A tryptophan on a β-strand, flanked by aliphatic and charged side chains, is the most distinctive residue of this site on the Cupin 2 conserved barrel domain-containing protein from Xanthomonadaceae. The binder is a nanobody, numbered sequentially rather than by an antibody convention. All structures, and all verdicts on whether binding rises, falls or holds, are computed rather than measured.

Target sequence: MTRFQLLAICLTATLATNAFAQDMAATAGDKARVVLDNARVRVIELNMPPGSSTGVHSHGDNLVVFLTGGSAVQTMADGTTKTIERKPGEVSWSDPVTHDTKNTGKSATRTLVIELKDAAP

Starting nanobody: DVQLQASGGGSVQAGGSLRLSCVASQNIRSLIMMGWYRQVPGSQRERVALITITQIEYAGSVEGRFTISRDNAKNSIYLQMNNLKPEDSAVYYCRASDLRSYWGQGTQVTVSS

Computed backbone of the complex, before any changes:
């Protein structure tokens, strides 16, 4: 008895998920809270326990306001890593990027991610 | 809209120095960020240096050799490029943002062995 072709159903299911996998509001789960969303910007508060990660996500141009200081490692799409150290009150500019950010510090971090909706690249 | 004019490119031997300038058409104190980017044909444009009110960052490949600075009175930023290497050869672009992105024309930097 040959197996019927359920493989076509599995192939179609993979097409539906890719856009949500890259949105940090989705990939970071309960760690992310949208606190403002208007025509110009979306503001996401991230609360990251020690050792937690955002999941792989993409941003356009964005600012990060560090409400707490912290240590993190960012893993880029090509597998390279970048170590981040920030003090409370710092504001960072980020170009468009696809990465995963892990809190490597001993304390939870709190940041605001301000996504610019008018970014070009 | 902000217009940006980049200048100071040229040809130098490896180990040499160049200073790029970028003049904005309006008060740069109102800009969230300014920066220098470079592009080699066939590659994506990459950020070389960034300056904001609270942040200066460099690409790892230029750190220790390049210095970004700003002069609010002249509405300008600069890139001092020391100890230049052939791999620094590219078209360099100035960028600014006030929630919209503005780009200058490129200026060619060529570093020969």
């Amino acid at each position: 008895m040959t197996r019927f072709q359920l493989l076509a159903i599995c192939l179609t299911a993979t097409l539906a998920t890719n856009a949500f996998a890259q949105d940090m509001a989705a990939t970071a789960g309960d760690k992310a809270r949208v606190v403002l969303d208007n025509a110009r910007v979306r503001v996401i508060e991230l609360n990251m326990p020690p050792g937690s990660s955002t999941g792989v996500h993409s941003h356009g141009d964005n600012l990060v306001v560090f409400l707490t200081g912290g240590s993190a490692v960012q893993t880029m799409a090509d597998g390279t890593t970048k170590t981040i150290e920030r003090k409370p009150g710092e504001v960072s500019w980020s170009d468009p990027v696809t990465h995963d950010t892990k809190n490597t510090g001993k304390s939870a971090t709190r940041t605001l991610v301000i996504e610019l909706k008018d970014a070009a690249p | 809209d902000v217009q940006l004019q980049a200048s100071g490119g040229g040809s130098v031997q490896a180990g040499g120095s160049l200073r790029l300038s970028c003049v904005a058409s309006q008060n740069i104190r109102s800009l969230i960020m300014m920066g220098w980017y470079r592009q080699v044909p066939g590659s994506q444009r990459e950020r070389v240096a960034l300056i904001t009110i609270t942040q200066i960052e460099y690409a790892g490949s230029v750190e220790g050799r390049f210095t970004i600075s700003r002069d609010n009175a002249k509405n300008s930023i600069y890139l001092q490029m020391n100890n230049l290497k052939p791999e620094d050869s590219a078209v360099y672009y100035c960028r600014a943002s006030d929630l919209r992105s503005y780009w200058g024309q490129g200026t060619q930097v060529t570093v020969s062995s």

In the starting model, the target's W93 is surrounded by nanobody residues I32 and M33 of CDR1, L50 of CDR2 and S97 of CDR3. Framework residues Y37 and R47 meet the target's D95, while CDR2 hydrogen-bonds to the backbone of the tryptophan's strand. Each variant is built on, and compared with, the best design so far, called the incumbent. Substitutions always belong to the nanobody.

## S97I and L99I

In CDR3, S97 rests against the target's W93 and L99 against its L116. Under the variant with isoleucine at both positions, interaction with the target is predicted to be disfavoured. No reliable pose emerges. Branching close to the backbone may crowd the loop, although either substitution could be responsible.

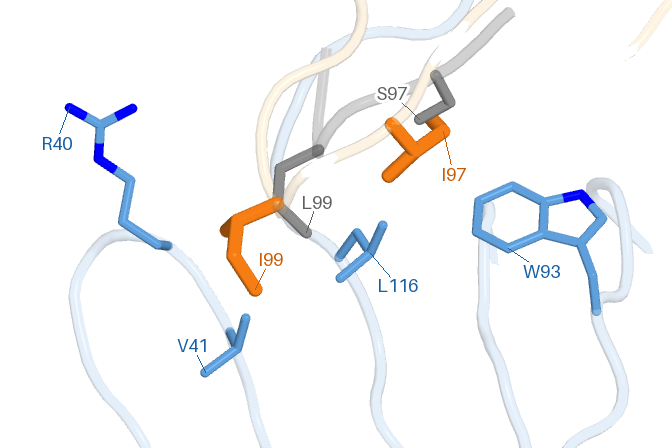
S97I and L99I, with old side chains in gray, new ones in orange, and target residues R40, V41, W93 and L116 in blue. Throughout, dashed lines are the polar contacts of just the one model drawn; the text follows the consensus of the predictions, so the two can differ.

## T54L and R95L

T54 in CDR2 hydrogen-bonds to the backbone of the target's V91, and R95 in CDR3 forms salt bridges with the target's D61 and D95. Applied to this binder, T54L with R95L is predicted to be highly detrimental to binding. The complex cannot be modelled with confidence. Leucine offers neither a hydroxyl nor a charge, so both polar attachments are presumably lost.

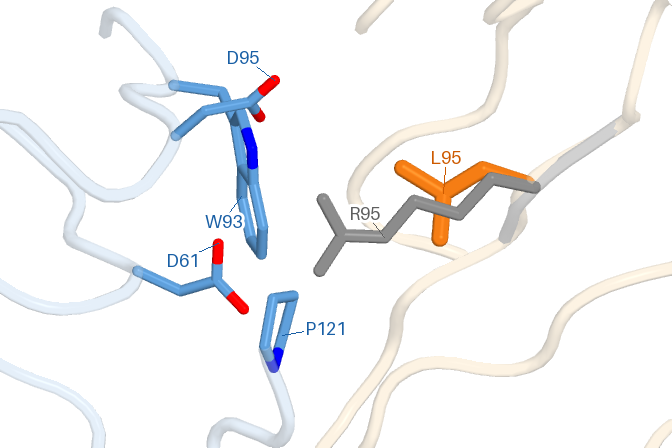
R95L laid onto the earlier design's pose, with target residues D61, W93, D95 and P121.

## T54I and L99R

These substitutions replace the threonine bonded to the target's V91 and the leucine touching its L116. The likely effect is that binding gets weaker. The placement is uncertain, but isoleucine lacks the hydroxyl, and arginine may bring an unwelcome positive charge near the target's R40.

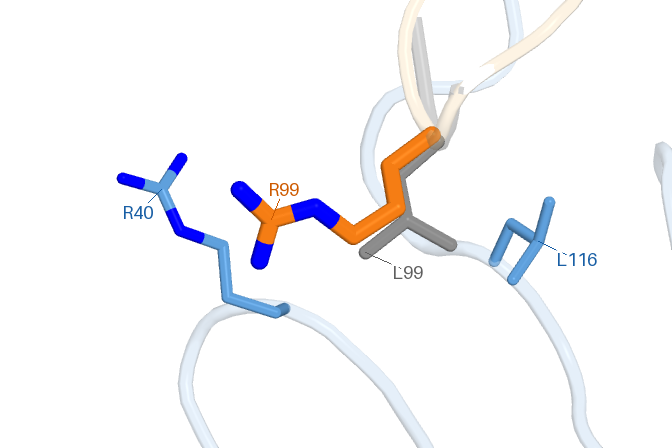
L99R laid onto the earlier design's pose, with target residues R40 and L116.

## R100H

R100 in CDR3 only grazes the target's D118. Under the R100H variant, interaction with the target is expected to be essentially unaffected. Histidine lies against the target's R40 and hydrogen-bonds to it, while the backbone of the nanobody's S101 bonds to D118. These peripheral contacts apparently add little, and the incumbent stays.

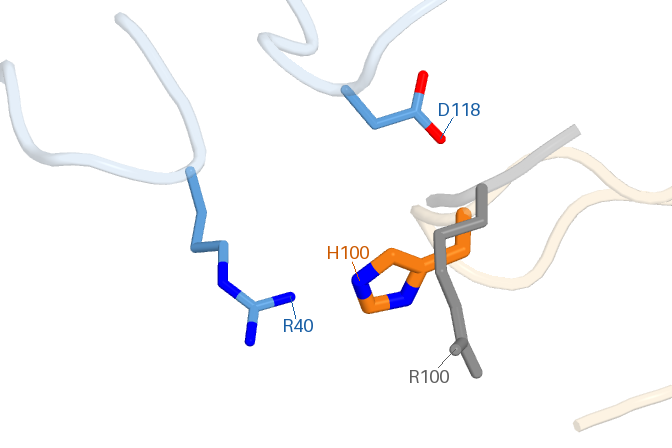
R100H with target residues R40 and D118.

## R95S and S97I

This pair replaces the arginine that bridges the target's D61 and D95, and the serine beside its W93. Together, the substitutions are predicted to be very damaging to binding. No dependable pose results. Serine probably leaves the aspartates without a compensating charge, and isoleucine may add a penalty of its own.

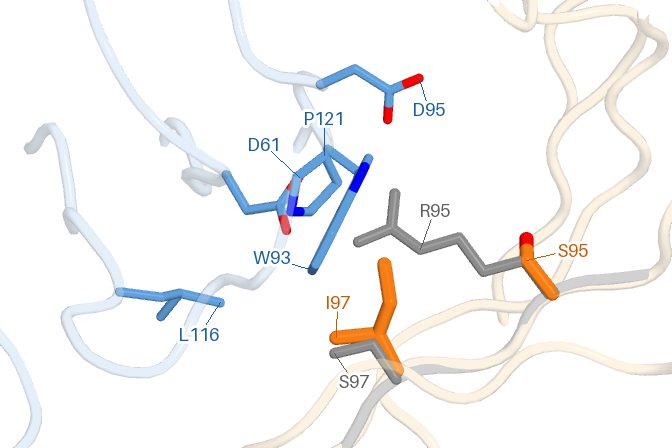
R95S and S97I laid onto the earlier design's pose, with target residues D61, W93, D95, L116 and P121.

## L99Y

Tyrosine replaces the CDR3 leucine that contacts the target's L116. The likely effect of L99Y is that binding gets neither stronger nor weaker. The ring settles against the target's R40 instead, which suggests an even exchange of one packing surface for another. The substitution is not retained.

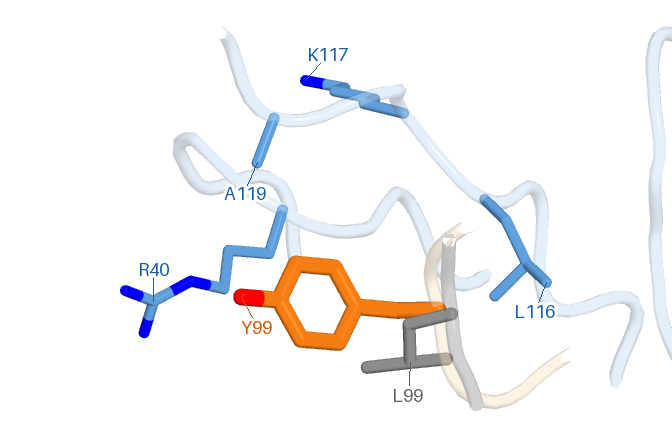
L99Y with target residues R40, L116, K117 and A119.

## I32M and L50R

I32 in CDR1 touches the target's L63 and W93, and L50 in CDR2 also meets W93. Under the I32M and L50R variant, interaction is predicted to be disfavoured. The model gives no trustworthy arrangement. A charge in the nonpolar rim around the tryptophan is a plausible cause, though the more flexible methionine may contribute.

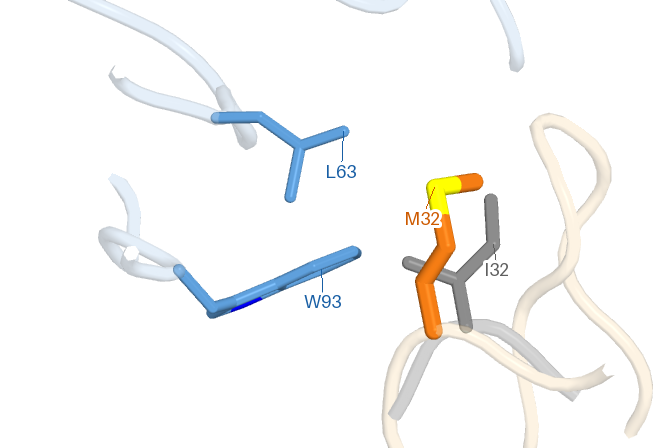
I32M with target residues L63 and W93.

## M33P and L99I

M33 in CDR1 lies on the target's W93, and L99 on its L116. Applied together, M33P and L99I are predicted to be severely detrimental to binding. No pose is well supported. Proline lacks methionine's reach and may distort the backbone, but L99I has already appeared in an unfavourable pair and could share the blame.

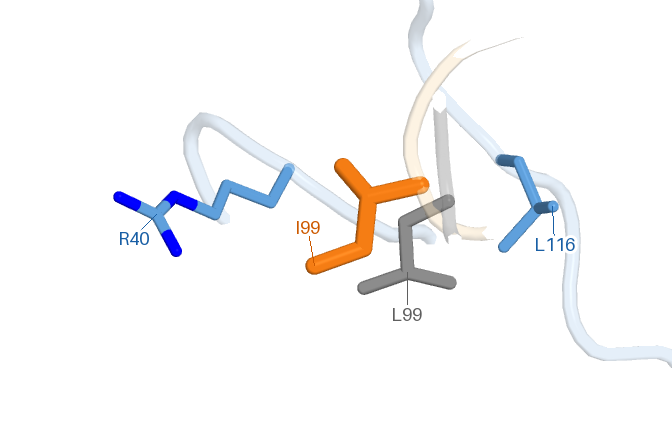
L99I with target residues R40 and L116.

## Q55N

Q55 in CDR2 sits against the target's S92 and hydrogen-bonds to the backbone of W93. The likely effect of Q55N is that binding gets much stronger, and this variant becomes the incumbent.

Asparagine contacts the target's E90 and hydrogen-bonds both to it and to the backbone of V91. The nanobody's T52 also gains packing and a hydrogen bond at V91, and its L99 now meets the target's V41. Asparagine keeps the amide but is one methylene shorter, which seems to let CDR2 seat more closely along the strand.

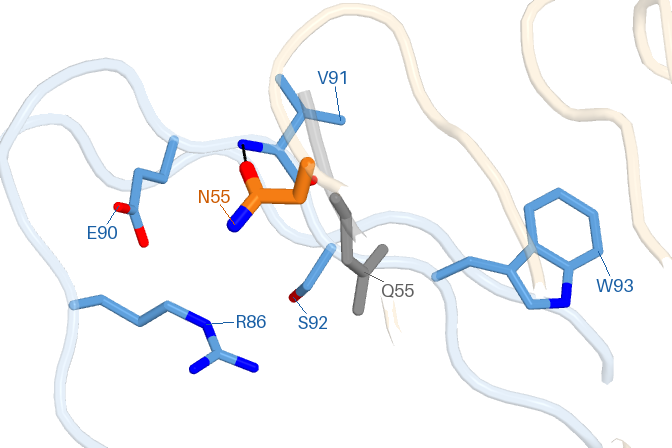
Q55N with target residues R86, E90, V91, S92 and W93.

## S97M

Methionine replaces the small CDR3 serine next to the target's W93. Under the S97M variant, interaction is predicted to be strongly disfavoured. No convincing complex forms in the model. Since this substitution stands alone, it suggests that the space beside the tryptophan cannot take a long side chain, even a hydrophobic one.

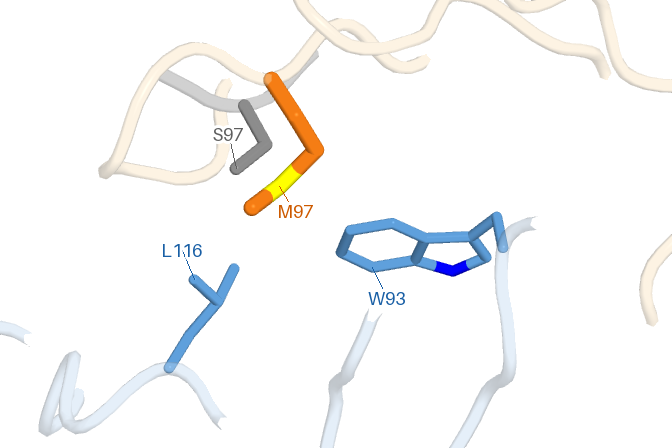
S97M with target residues W93 and L116.

## L50W and R100S

L50 contacts the target's W93, and in the incumbent R100 lies near the like charge of the target's R40. Applied to this binder, L50W with R100S is predicted to be neutral for binding, and neither is kept.

W50 preserves the packing and adds a hydrogen bond to the backbone of W93, while S100 merely brushes R40 and D118. The nanobody's R47 gains contact with the target's D95, and L99 moves from V41 to R40. Position 50 appears to have room for a large ring, though opposing effects could be cancelling.

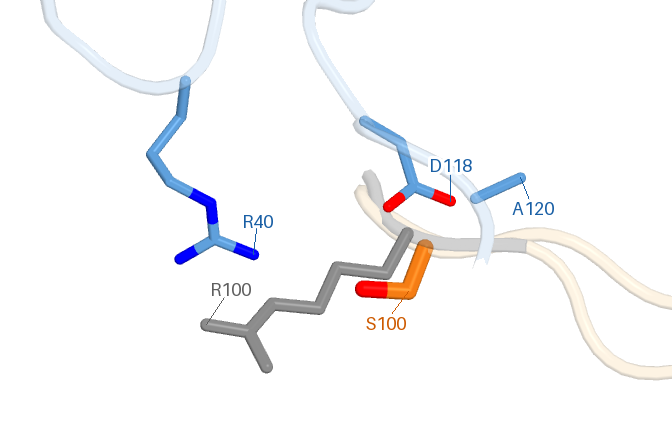
R100S with target residues R40, D118 and A120.

## T52M and E57Y

In CDR2, T52 hydrogen-bonds to the target's V91 backbone and touches V91 and S92, while E57 touches S92 and forms a salt bridge with R86. The likely effect of T52M with E57Y is that binding gets far weaker. The pose is unresolved. Trading a small hydroxyl and a negative charge for bulkier side chains probably loosens the loop's hold on the strand.

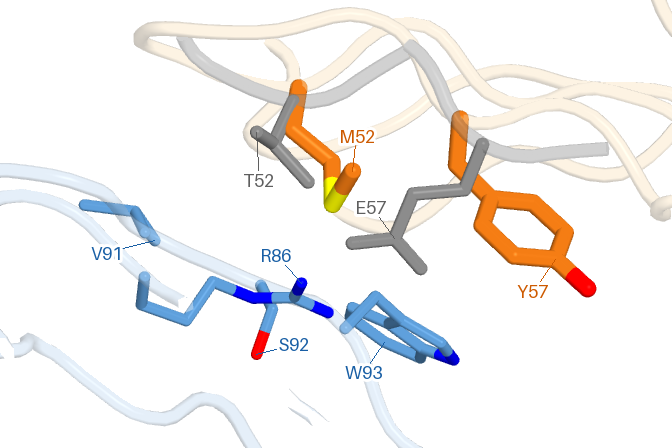
T52M and E57Y with target residues R86, V91, S92 and W93.

## S97I and L99E

S97 adjoins the target's W93, and L99 now rests on its V41. Under the S97I and L99E variant, interaction is expected to be heavily disfavoured. Again there is no credible pose. Glutamate may be ill-suited to a nonpolar contact despite the nearby R40, and isoleucine may be too large at position 97.

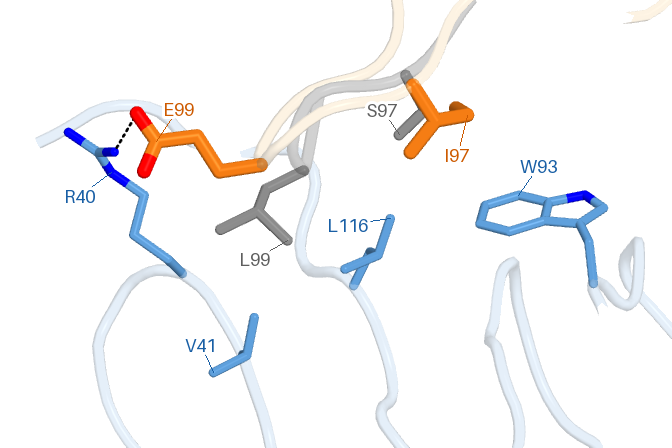
S97I and L99E with target residues R40, V41, W93 and L116.

## I53L

I53 in CDR2 has no persistent contact with the target. I53L is predicted to be neutral for binding and is not adopted. Leucine makes no lasting contact either, as might be expected of a conservative change away from the interface.

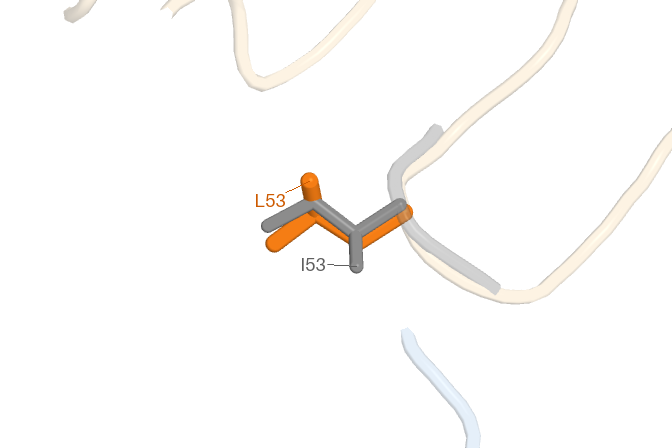
I53L, with no target residue close enough to be drawn.

## S97V and R100N

These substitutions replace the serine against the target's W93 and the arginine near its R40. The likely effect is that binding gets stronger, so both join Q55N in the incumbent.

V97 maintains contact with W93, and N100 hydrogen-bonds to R40. The nanobody's L99 leaves V41 to lie against R40 and bond to it through the backbone. Valine may add nonpolar surface while staying shorter than isoleucine or methionine, and asparagine replaces a repulsive charge with a polar partner. Neither can be credited separately, and the earlier variants that replaced R100 brought no predicted gain.

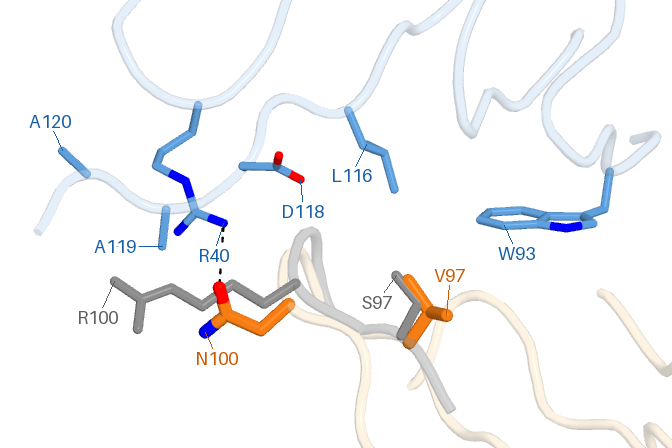
S97V and R100N with target residues R40, W93, L116, D118, A119 and A120.

## M33F and L99S

M33 covers part of the target's W93, while L99 engages R40 through both side chain and backbone. Under the M33F and L99S variant, interaction is predicted to be sharply disfavoured. The nanobody cannot be placed reliably. A rigid ring may fit less well than methionine, and serine would give up most of leucine's packing surface.

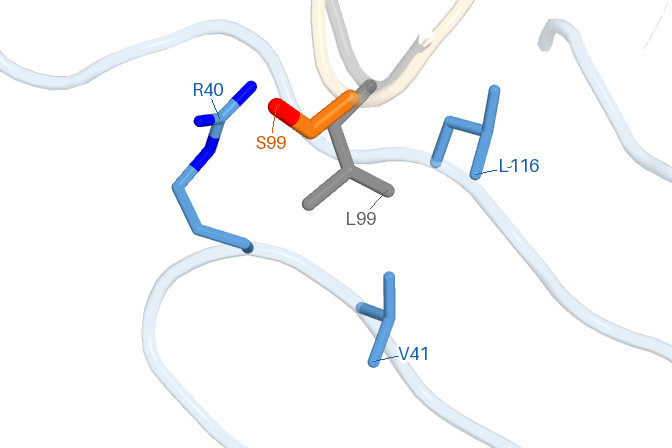
L99S laid onto the earlier design's pose, with target residues R40, V41 and L116.

## L50F and L99F

Phenylalanine replaces the leucines that meet the target's W93 and R40, respectively. Applied to this binder, the pair is predicted to be detrimental to binding.

F50 still touches W93, F99 turns to the target's V41 and L116, and N55 regains a hydrogen bond to E90 that had lapsed in the incumbent. Losing the R40 contacts may matter, but aromatic residues were tolerated earlier at both positions, so the contacts do not fully explain the result.

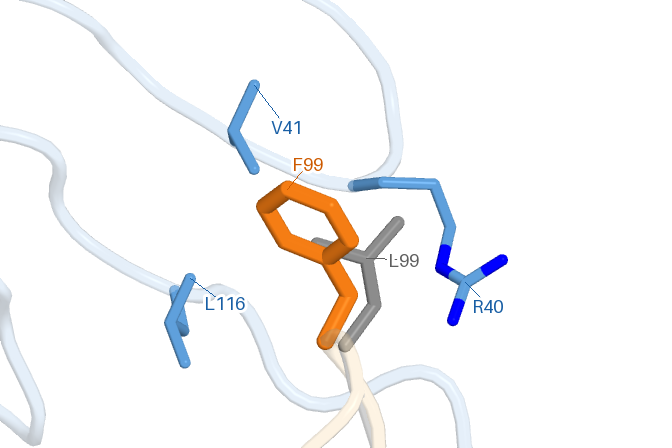
L99F with target residues R40, V41 and L116.

## R95Y

Tyrosine alone replaces the arginine paired with the target's D61 and D95. The likely effect of R95Y is that binding gets weaker.

The pose shifts, and Y95 lies against the target's L116. The nanobody's Y37 leaves D95 to hydrogen-bond with D61, R47 exchanges its hydrogen bond to the W93 backbone for packing on that residue, and M33 reaches L63. These contacts apparently cannot replace the salt bridges, in keeping with the other variants that removed this charge.

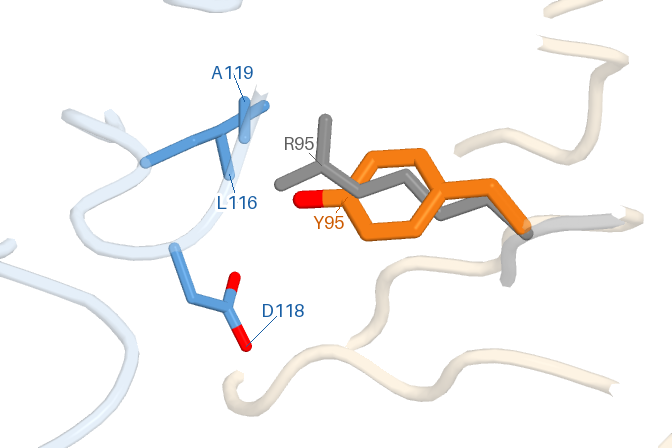
R95Y with the old binder laid onto the new pose, and target residues L116, D118 and A119.

## What the target asks of a binder

The best design carries Q55N, S97V and R100N. It is predicted to bind much better than the starting nanobody, with moderate confidence in the modelled interface.

Final nanobody: DVQLQASGGGSVQAGGSLRLSCVASQNIRSLIMMGWYRQVPGSQRERVALITITNIEYAGSVEGRFTISRDNAKNSIYLQMNNLKPEDSAVYYCRAVDLNSYWGQGTQVTVSS

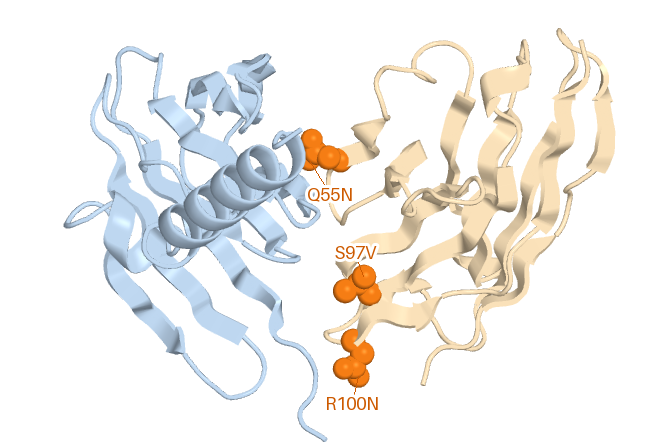
The whole final complex, with the target in pale blue, the binder in pale orange and side chains that differ from the start as orange spheres.

The predictions favour a largely nonpolar rim around the target's W93 and L63, supplied by I32, M33, L50 and V97. Position 97 appears to need a small side chain, since methionine and every pair containing isoleucine there fare poorly. Position 50 seems roomier.

Along the target's strand at E90 and V91, the models favour short hydrogen-bonding residues: T52, T54 and especially N55, the only improvement traced to a single substitution. Complementary charges flank this core, with E57 facing the target's R86, and R95 facing its D61 and D95, supported by Y37. Near the target's R40, the preferred combination is leucine at 99 and a neutral amide at 100.

The predictions argue against removing the charge at 95 or lengthening the side chain at 97. More tentatively, because the evidence comes from paired substitutions, they discourage proline or phenylalanine at 33, arginine at 50, charged or very small residues at 99, and replacing the polar CDR2 contacts with hydrophobic bulk.